The target is NEQ431, a UPF0215 family protein from Nanoarchaeum equitans. Its site is a patchwork of loops, helices and strands, mixing hydrophobic side chains with charged ones, many of them basic.

Target sequence: MKKFARFIGIDDGYFVRNVHKKTKLIGAITKHTILDGVLSREITIDGDDVSEKIIDMIKNSNHYYQIRGIILYGITFAGFNIADVELIYKNLGLPIIIVMERPPKDIFYKAIEKYKPNGIELIKKAGPIYKTKTPFGYTYYQVYGIDKDTASNIINNLAIVSKIPEPARVAHMIARGVTKGDSSKPRAGGDSNPGPAG

Starting antibody Fv: VH: QVQLQESGPGLVKPSETLSLTCTVSGGSISDYYVHWVRQAPGKGLEWLGVIYYSGSTDYNTPFTSRLTISVDTSKNQFSLKLSSVTAADTAVYYCARDETTKEYGSGYTWEGYFDYWGQGTLVTVSS VL: EIVLTQSPDFQSVTPKEKVTITCRASQSIGSYIHWYQQKPDQSPKLLIKYASESFSGIPSRFSGSGSGTDFTLTINSLEAEDAATYYCQQSDSWPYTFGQGTKLEIK

Predicted starting complex, target first:
């Protein structure tokens, strides 16, 4: 991987269902592992707008032509707002790597079937889940528009403090910082899990 | 600092409805999912169900016709009702916390383990 | 529904010995298994999460391993306070299920 290649990591912020209708969507642009820019939009909790917001955020940025890939922190955002990797790739021409710390549980697929059934096809578009060994444990990932071995190399080059690559890790920290006021992991709690989408 | 406390009648007559409340302190229940688990005297642990903050539920199969779990986020309270009870429903009833995680991106997963448990309340079904 | 079968059901053990408790799932659950300790008249206490990750504040003598269908809880040097019933629990699929329990007693 080129030392100075730019990637954008994407994650959403903290929210409480039945209190908030929207949360932040954060893009963290890194030059290798050094933060080079931050982009933001709002997305609808359990909505259908995350793919459009990712496309708009990147395409209308000063960084668009310098970004070499998109690293999504999971395929779901703000609950059951599910990224359409095919649509994103078609509109941006950028490879997509979806990273996660653990493979999804059967319960996750059942919840999508029950509460967001049109999301099943979006998840299928992202293809099989691969794993790669990092110094911090196994990272699980999916790819779109890039082969799995190239994606594995990118993950390993960008995973310097955790098994989650820096662009996604930093996007997570910023998203949490601006929505909850503190980017630190909670001592006793986490973000609310979604129930059924209304 | 998070604490869960079960409350409700300790004795319920057969065919009546068992009704329990779980009160959460030291945090907001909108940040957590609370499950109900029971343990018959001298027996193992049995998962009863969970409620999503939206009010939707997942129940263990034997209980789908008798069990109602609800949440009142303004009072930090979860409630359990089990109708048409028999002696087989005599058990210690626990509420237990299952918190959210961002390990699958935005975190529409939950941990799946119970890090905090209430002290439990014994409910005896007897005439 | 996923059935978790623990072995043994009961074991009488001597302090300082190594104790191994197994949990077998009726189908693959990845690493979505968790281990609890329950002493008489107490609530369960989480020991190990995700098959092998020690929970905060748990003594290092407790460890877990396994993936797929076969899981093990190990107590490397048993102490008297470890006399308790131990349960495995899976979180891959609804309903969550527990193993039947393993009771450890001190000789």
């Amino acid at each position: 991987m080129k030392k100075f290649a730019r990637f954008i990591g994407i994650d959403d912020g903290y929210f409480v269902r039945n209190v908030h209708k929207k949360t932040k969507l954060i893009g963290a642009i890194t030059k290798h592992t050094i933060l080079d820019g931050v982009l933001s939009r709002e997305i609808t909790i359990d909505g259908d707008d995350v793919s459009e917001k990712i496309i708009d955020m990147i395409k209308n940025s000063n960084h668009y032509y310098q970004i070499r890939g998109i690293i999504l922190y999971g395929i779901t955002f703000a609950g059951f707002n599910i990224a359409d990797v095919e649509l994103i790739y078609k509109n941006l021409g950028l490879p997509i790597i979806i990273v996660m710390e653990r493979p999804p549980k059967d319960i996750f697929y059942k919840a999508i079937e029950k509460y967001k059934p049109n999301g099943i096809e979006l998840i299928k578009k992202a293809g099989p889940i691969y794993k790669t060994k990092t110094p911090f444990g196994y990272t699980y990932y999916q790819v779109y528009g890039i082969d799995k071995d190239t994606a594995s190399n990118i993950i390993n080059n960008l995973a310097i403090v955790s098994k989650i690559p820096e662009p996604a890790r930093v996007a997570h920290m910023i998203a949490r910082g601006v929505t909850k006021g503190d980017s630190s992991k909670p001592r006793a709690g986490g973000d609310s899990n979604p129930g059924p989408a209304g | 600092q998070v604490q869960l406390q079960e409350s409700g009648p300790g004795l319920v007559k057969p065919s009546e409805t068992l009704s329990l409340t779980c009160t959460v302190s030291g945090g907001s229940i909108s940040d957590y999912y609370v499950h109900w688990v029971r343990q018959a005297p001298g027996k193992g642990l049995e998962w009863l169900g969970v409620i999503y903050y939206s009010g939707s539920t997942d129940y263990n199969t034997p209980f789908t016709s008798r069990l109602t779990i609800s949440v009142d986020t303004s009072k930090n309270q979860f409630s359990l009702k089990l109708s048409s009870v028999t002696a087989a429903d005599t058990a210690v009833y626990y509420c237990a916390r299952d918190e959210t995680t961002k390990e699958y991106g935005s975190g529409y997963t939950w941990e799946g383990y119970f890090d905090y448990w209430g002290q439990g309340t014994l409910v005896t079904v007897s005439s | 529904e996923i059935v978790l079968t623990q072995s043994p059901d009961f074991q009488s053990v001597t302090p300082k010995e190594k104790v191994t408790i197994t949990c077998r799932a009726s189908q693959s659950i990845g690493s979505y298994i968790h281990w609890y300790q329950q002493k008489p008249d107490q609530s369960p206490k989480l020991l190990i999460k995700y098959a092998s990750e020690s929970f905060s504040g748990i003594p290092s003598r407790f460890s877990g391993s396994g993936s797929g269908t076969d899981f093990t809880l190990t107590i490397n040097s048993l102490e008297a306070e470890d006399a308790a019933t131990y349960y495995c629990q899976q979180s891959d699929s609804w309903p969550y299920t527990f193993g039947q329990g393993t009771k450890l007693e001190i000789k």

Every structure and outcome here is a computed prediction, and nothing has been measured. Numbering is sequential along each chain; residues marked heavy or light are the binder's, and the rest are the target's. Initially, heavy CDR3 reaches Asp12, Phe80 and Phe108, while the light chain follows the stretch from Arg102 to Ile107. Each trial mutates the best design so far, the parent.

In trial 1, the interface with tyrosine in place of light Ser93 is predicted to be far less stable. The serine hydrogen-bonds to Asp106, and a ring may be too bulky there, though the mutant cannot be placed reliably enough to tell. The parent stays.

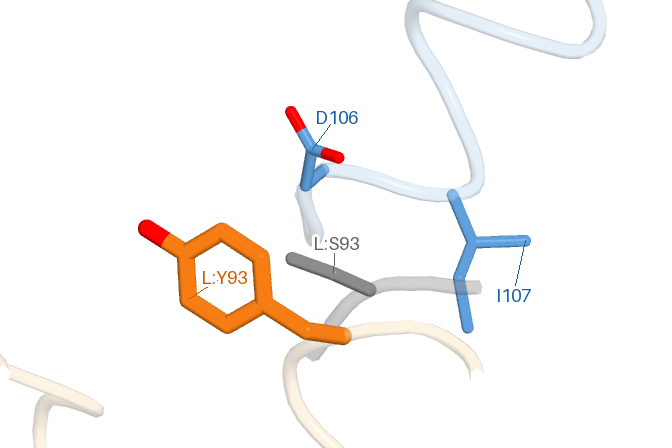
Tyrosine in place of light Ser93 near Asp106 and Ile107, with the old side chain gray, the new one orange and target residues blue. Only one of the repeated predictions is pictured each time, with dashes for its possible hydrogen bonds; the text goes by what most predictions agree on, which may be fewer bonds.

Trial 2 puts valine in place of heavy Thr101, isoleucine in place of heavy Thr109 and asparagine in place of light Asp92, and the computed call is no real difference. Both heavy positions, previously without steady partners, reach the target's C-terminal tail, while the asparagine keeps the backbone pairing with Asp106 and Ile107. But the binder shifts and heavy Tyr104 leaves Met100, Pro104 and Phe108, perhaps cancelling the gain. Nothing is kept.

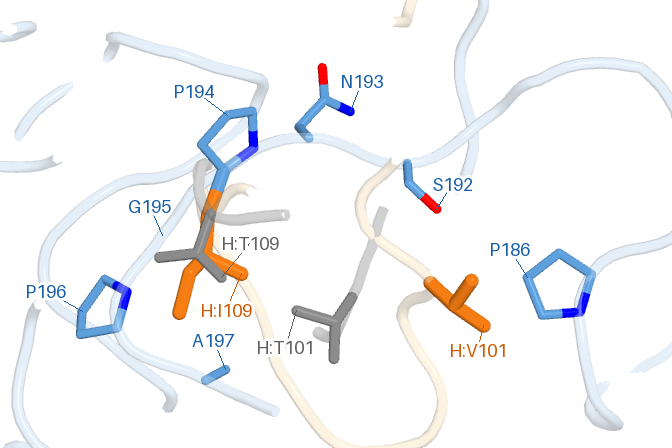
Isoleucine in place of heavy Thr109 and valine in place of heavy Thr101, with Pro186 and Ser192 through Ala197.

With aspartate in place of light Ser31 in trial 3, predicted affinity rises. The serine has no steady partner, whereas the carboxylate forms a salt bridge with Arg102, apparently outweighing the loss of heavy Tyr53's contact with Arg17. This becomes the parent.

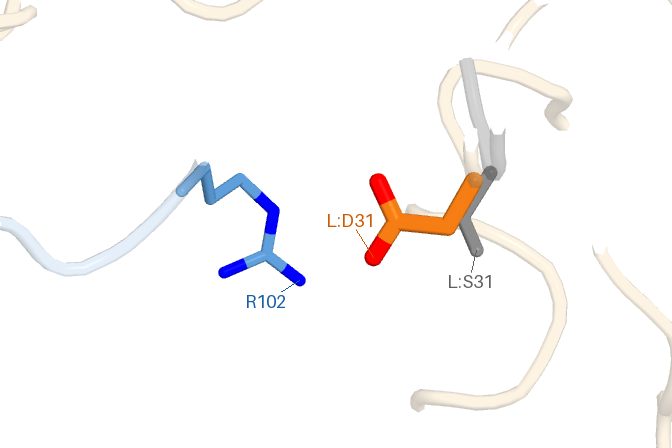
Aspartate in place of light Ser31, beside Arg102.

Trial 4 models leucine, isoleucine and asparagine in place of heavy Ser106, Trp110 and Gly112, plus glutamate in place of light Ser91, and it appears to impair binding severely. In the parent, the first two make backbone hydrogen bonds to Thr76 and Lys105 respectively, and the other two graze Lys105. Crowding is possible, but without a dependable structure no single mutation can be blamed. All are dropped.

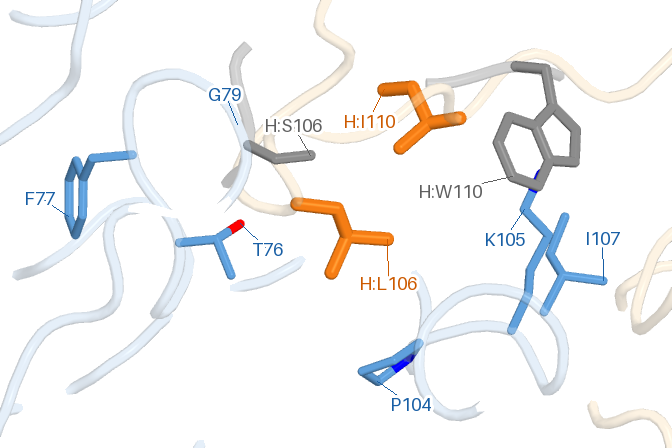
Leucine in place of heavy Ser106 and isoleucine in place of heavy Trp110, near Thr76, Lys105 and Ile107.

In trial 5, with tryptophans in place of heavy Thr101 and Gly107, phenylalanine in place of heavy Tyr108 and threonine in place of light Ser93, the modeled interface is plausibly less stable. The new rings turn glancing contacts into packing around Lys185, Phe80 and Phe15. However, the binder moves, heavy Trp110 loses its backbone bond to Lys105, and light position 93 no longer hydrogen-bonds to Asp106. The added packing may not repay those losses, and the parent stands.

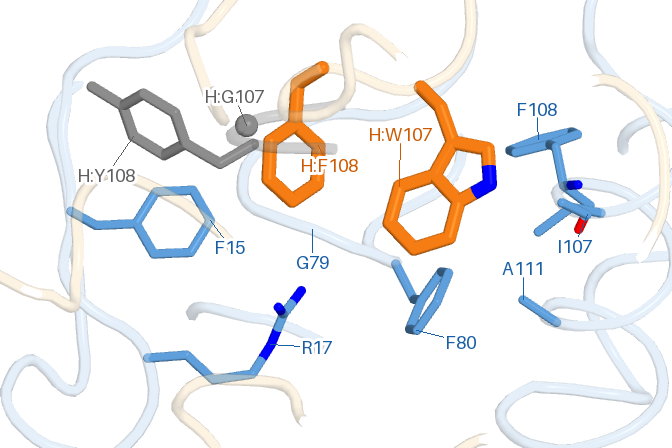
Phenylalanine in place of heavy Tyr108 and tryptophan in place of heavy Gly107 near Phe15, Phe80 and Ala111, with the old binder overlaid on the new pose.

Trial 6 has glutamate in place of heavy Ser56 and serine in place of light Asp31, and the prediction is roughly a tie. The glutamate gains packing against Tyr115. Light position 31 gives up its bridge to Arg102, but heavy Glu103 makes one, which may compensate. The parent is retained.

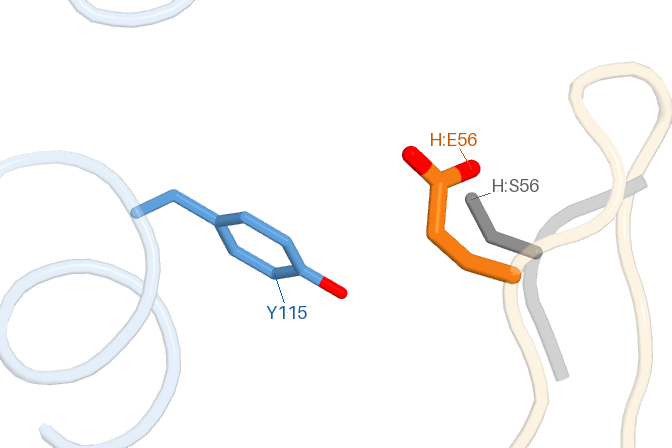
Glutamate in place of heavy Ser56, beside Tyr115.

Trial 7 introduces valine and isoleucine in place of heavy Thr100 and Thr109, with serine and asparagine in place of light Asp31 and Asp92, and predicted affinity rises slightly. The binder shifts, neither new heavy side chain finds a steady partner, a bridge to Arg102 goes, and the asparagine preserves the aspartate's hydrogen bonds. These contacts do not explain the gain, but all four mutations carry forward.

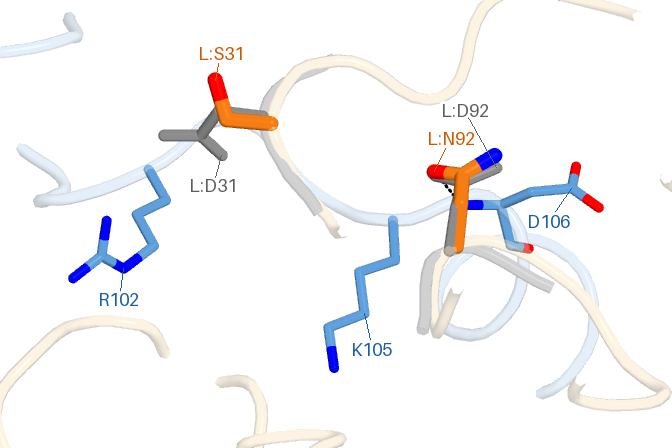
Asparagine in place of light Asp92 and serine in place of light Asp31, with Arg102, Lys105 and Asp106.

Modeled in trial 8 are tyrosine in place of heavy Lys102, aspartate in place of heavy Tyr104 and phenylalanine in place of light Tyr96, which together appear to weaken binding greatly. In the parent, heavy Tyr104 rests against His172 and bonds through its backbone to Tyr73; the other two only brush the target. The mutant has no trustworthy placement, so losing a ring and a positive charge from heavy CDR3 is only a candidate cause. The set is discarded.

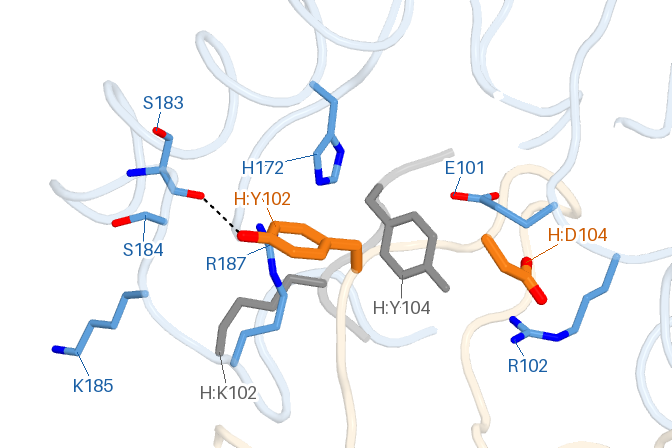
Aspartate in place of heavy Tyr104 and tyrosine in place of heavy Lys102 near Glu101, His172 and Lys185, with the old binder overlaid on the new pose.

In trial 9, after threonine in place of heavy Val100, serine in place of light Gly30 and asparagine in place of light Ser31, the interface is expected to be much less stable. These previously unengaged positions now skim Arg187 or Pro103. The shifted binder gains hydrogen bonds elsewhere, but light Asn92 and Ser93 each lose one to Asp106, which may contribute. The parent stays.

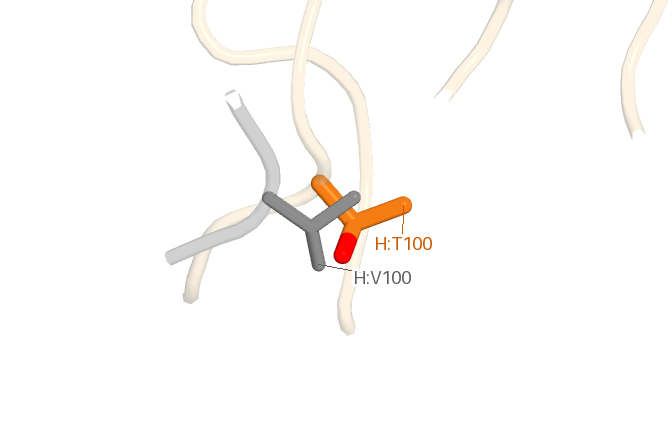
Threonine in place of heavy Val100, with no target residue near enough to draw.

Trial 10 puts glutamate, tryptophan and phenylalanine in place of heavy Val100, Tyr108 and Trp110, and aspartate in place of light Gly30; the computed call is better. Two idle positions engage, the glutamate pairing with Arg187 and the aspartate lying against Pro103. Heavy position 108 trades Pro104 and Phe108 for Arg17, Phe80 and Tyr115, surfaces suited to a broad indole. The phenylalanine loses packing against Ile107 but keeps the backbone bond to Lys105. Credit belongs to the set, which is adopted.

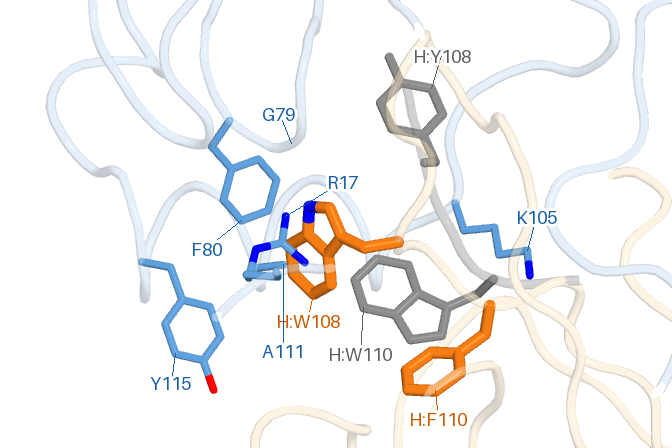
Tryptophan in place of heavy Tyr108 and phenylalanine in place of heavy Trp110 near Arg17, Phe80, Lys105 and Tyr115, with the old binder overlaid on the new pose.

With threonines in place of heavy Ser30 and Ser54 in trial 11, predicted affinity holds steady. The first firms up a faint contact with Val16, while the second remains marginal near Asn18. New contacts with Asn193 may be offset by heavy Tyr53 leaving Arg17. Neither mutation is kept.

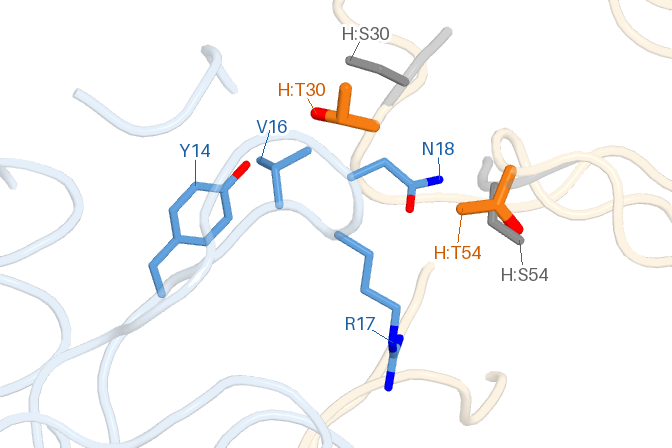
Threonines in place of heavy Ser30 and Ser54, with Tyr14, Val16, Arg17 and Asn18.

Trial 12 models tryptophan in place of heavy Tyr53 and aspartate in place of heavy Ser56, and the pair appears to enhance binding. Where the tyrosine lies against Arg17 alone, the tryptophan adds Phe80, Tyr115 and a backbone bond to Asn18. The aspartate turns a passing contact with Tyr115 into a hydrogen bond and forms a salt bridge with Lys114. Heavy Tyr52 and Ser54 also close on Tyr115, suggesting that the whole loop seats better. This is the new parent.

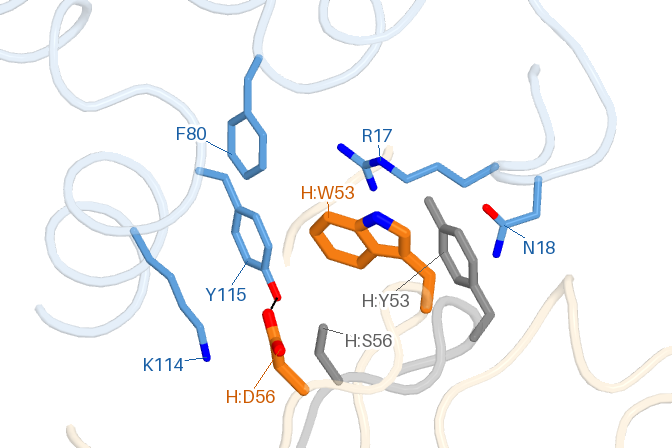
Tryptophan in place of heavy Tyr53 and aspartate in place of heavy Ser56 near Arg17, Phe80, Lys114 and Tyr115, with the old binder overlaid on the new pose.

In trial 13, the modeled interface with arginine in place of heavy Ser106 is plausibly as stable as before. The serine makes only slight contact, whereas the arginine bonds to Tyr73 and Thr76 and pairs with Glu101. The accompanying shift brings heavy Lys102 near the like-charged Arg176 and breaks heavy Glu100's bridge to Arg17, possibly erasing the benefit. The serine stays.

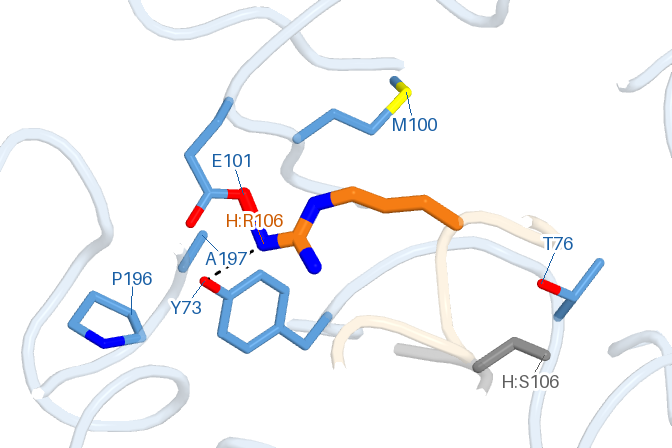
Arginine in place of heavy Ser106 near Tyr73, Thr76 and Glu101, with the old binder overlaid on the new pose.

Trial 14 has tyrosine in place of heavy Val50 and glycine in place of light Asp30, and the computed call is slightly worse. The valine has no steady partner and the tyrosine scarcely reaches Lys114 and Tyr115, while the glycine gives up Pro103. That loss or the rearranged heavy CDR2 contacts could be responsible. The parent is unchanged.

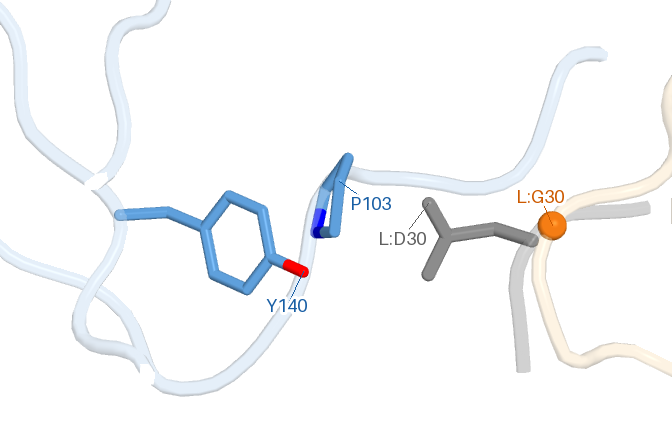
Glycine in place of light Asp30, with Pro103 and Tyr140.

The best design overall comes from trial 12 and is predicted to be far better than the start. It carries heavy Trp53, Asp56, Glu100, Trp108, Ile109 and Phe110, with light Asp30 and Asn92.

Final sequence: VH: QVQLQESGPGLVKPSETLSLTCTVSGGSISDYYVHWVRQAPGKGLEWLGVIYWSGDTDYNTPFTSRLTISVDTSKNQFSLKLSSVTAADTAVYYCARDEETKEYGSGWIFEGYFDYWGQGTLVTVSS VL: EIVLTQSPDFQSVTPKEKVTITCRASQSIDSYIHWYQQKPDQSPKLLIKYASESFSGIPSRFSGSGSGTDFTLTINSLEAEDAATYYCQQSNSWPYTFGQGTKLEIK

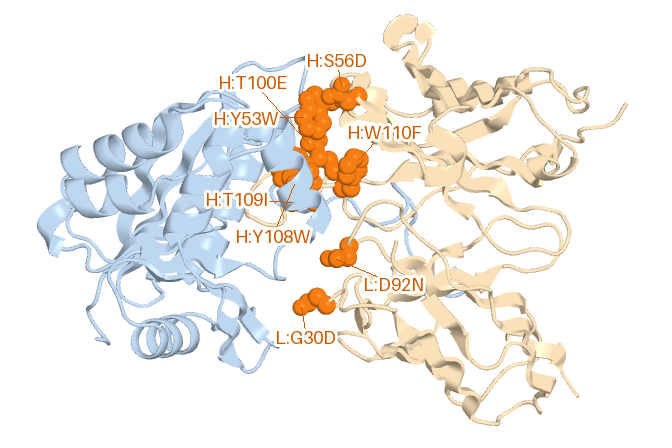
The whole final complex, with the target pale blue, the binder pale orange and side chains that differ from the start as orange spheres.

The predictions favor broad aromatics at heavy 53 and 108, covering Phe80 and its surroundings, with heavy Tyr104 against Met100, Pro104 and Phe108. They favor acids facing the target's bases: heavy Asp56 at Lys114, heavy Glu100 at Arg17, heavy Glu111 at Lys185, and heavy Glu103 and light Glu53 at Arg102. Heavy Lys102 supplies the opposite charge for Asp11 and Asp12. Along Arg102 to Ile107, the favored designs keep aromatics at light 32, 50, 94 and 96, plus backbone bonds from heavy 110 and light 92, where either aspartate or asparagine serves.

The predictions argue against tyrosine at light 93 and, less certainly because the mutations came in groups, against replacing heavy Lys102 and Tyr104 or adding bulk at the expense of hydrogen bonds to Lys105 and Asp106. Extra contacts alone, particularly with the far end of the target's tail, bring no dependable predicted gain.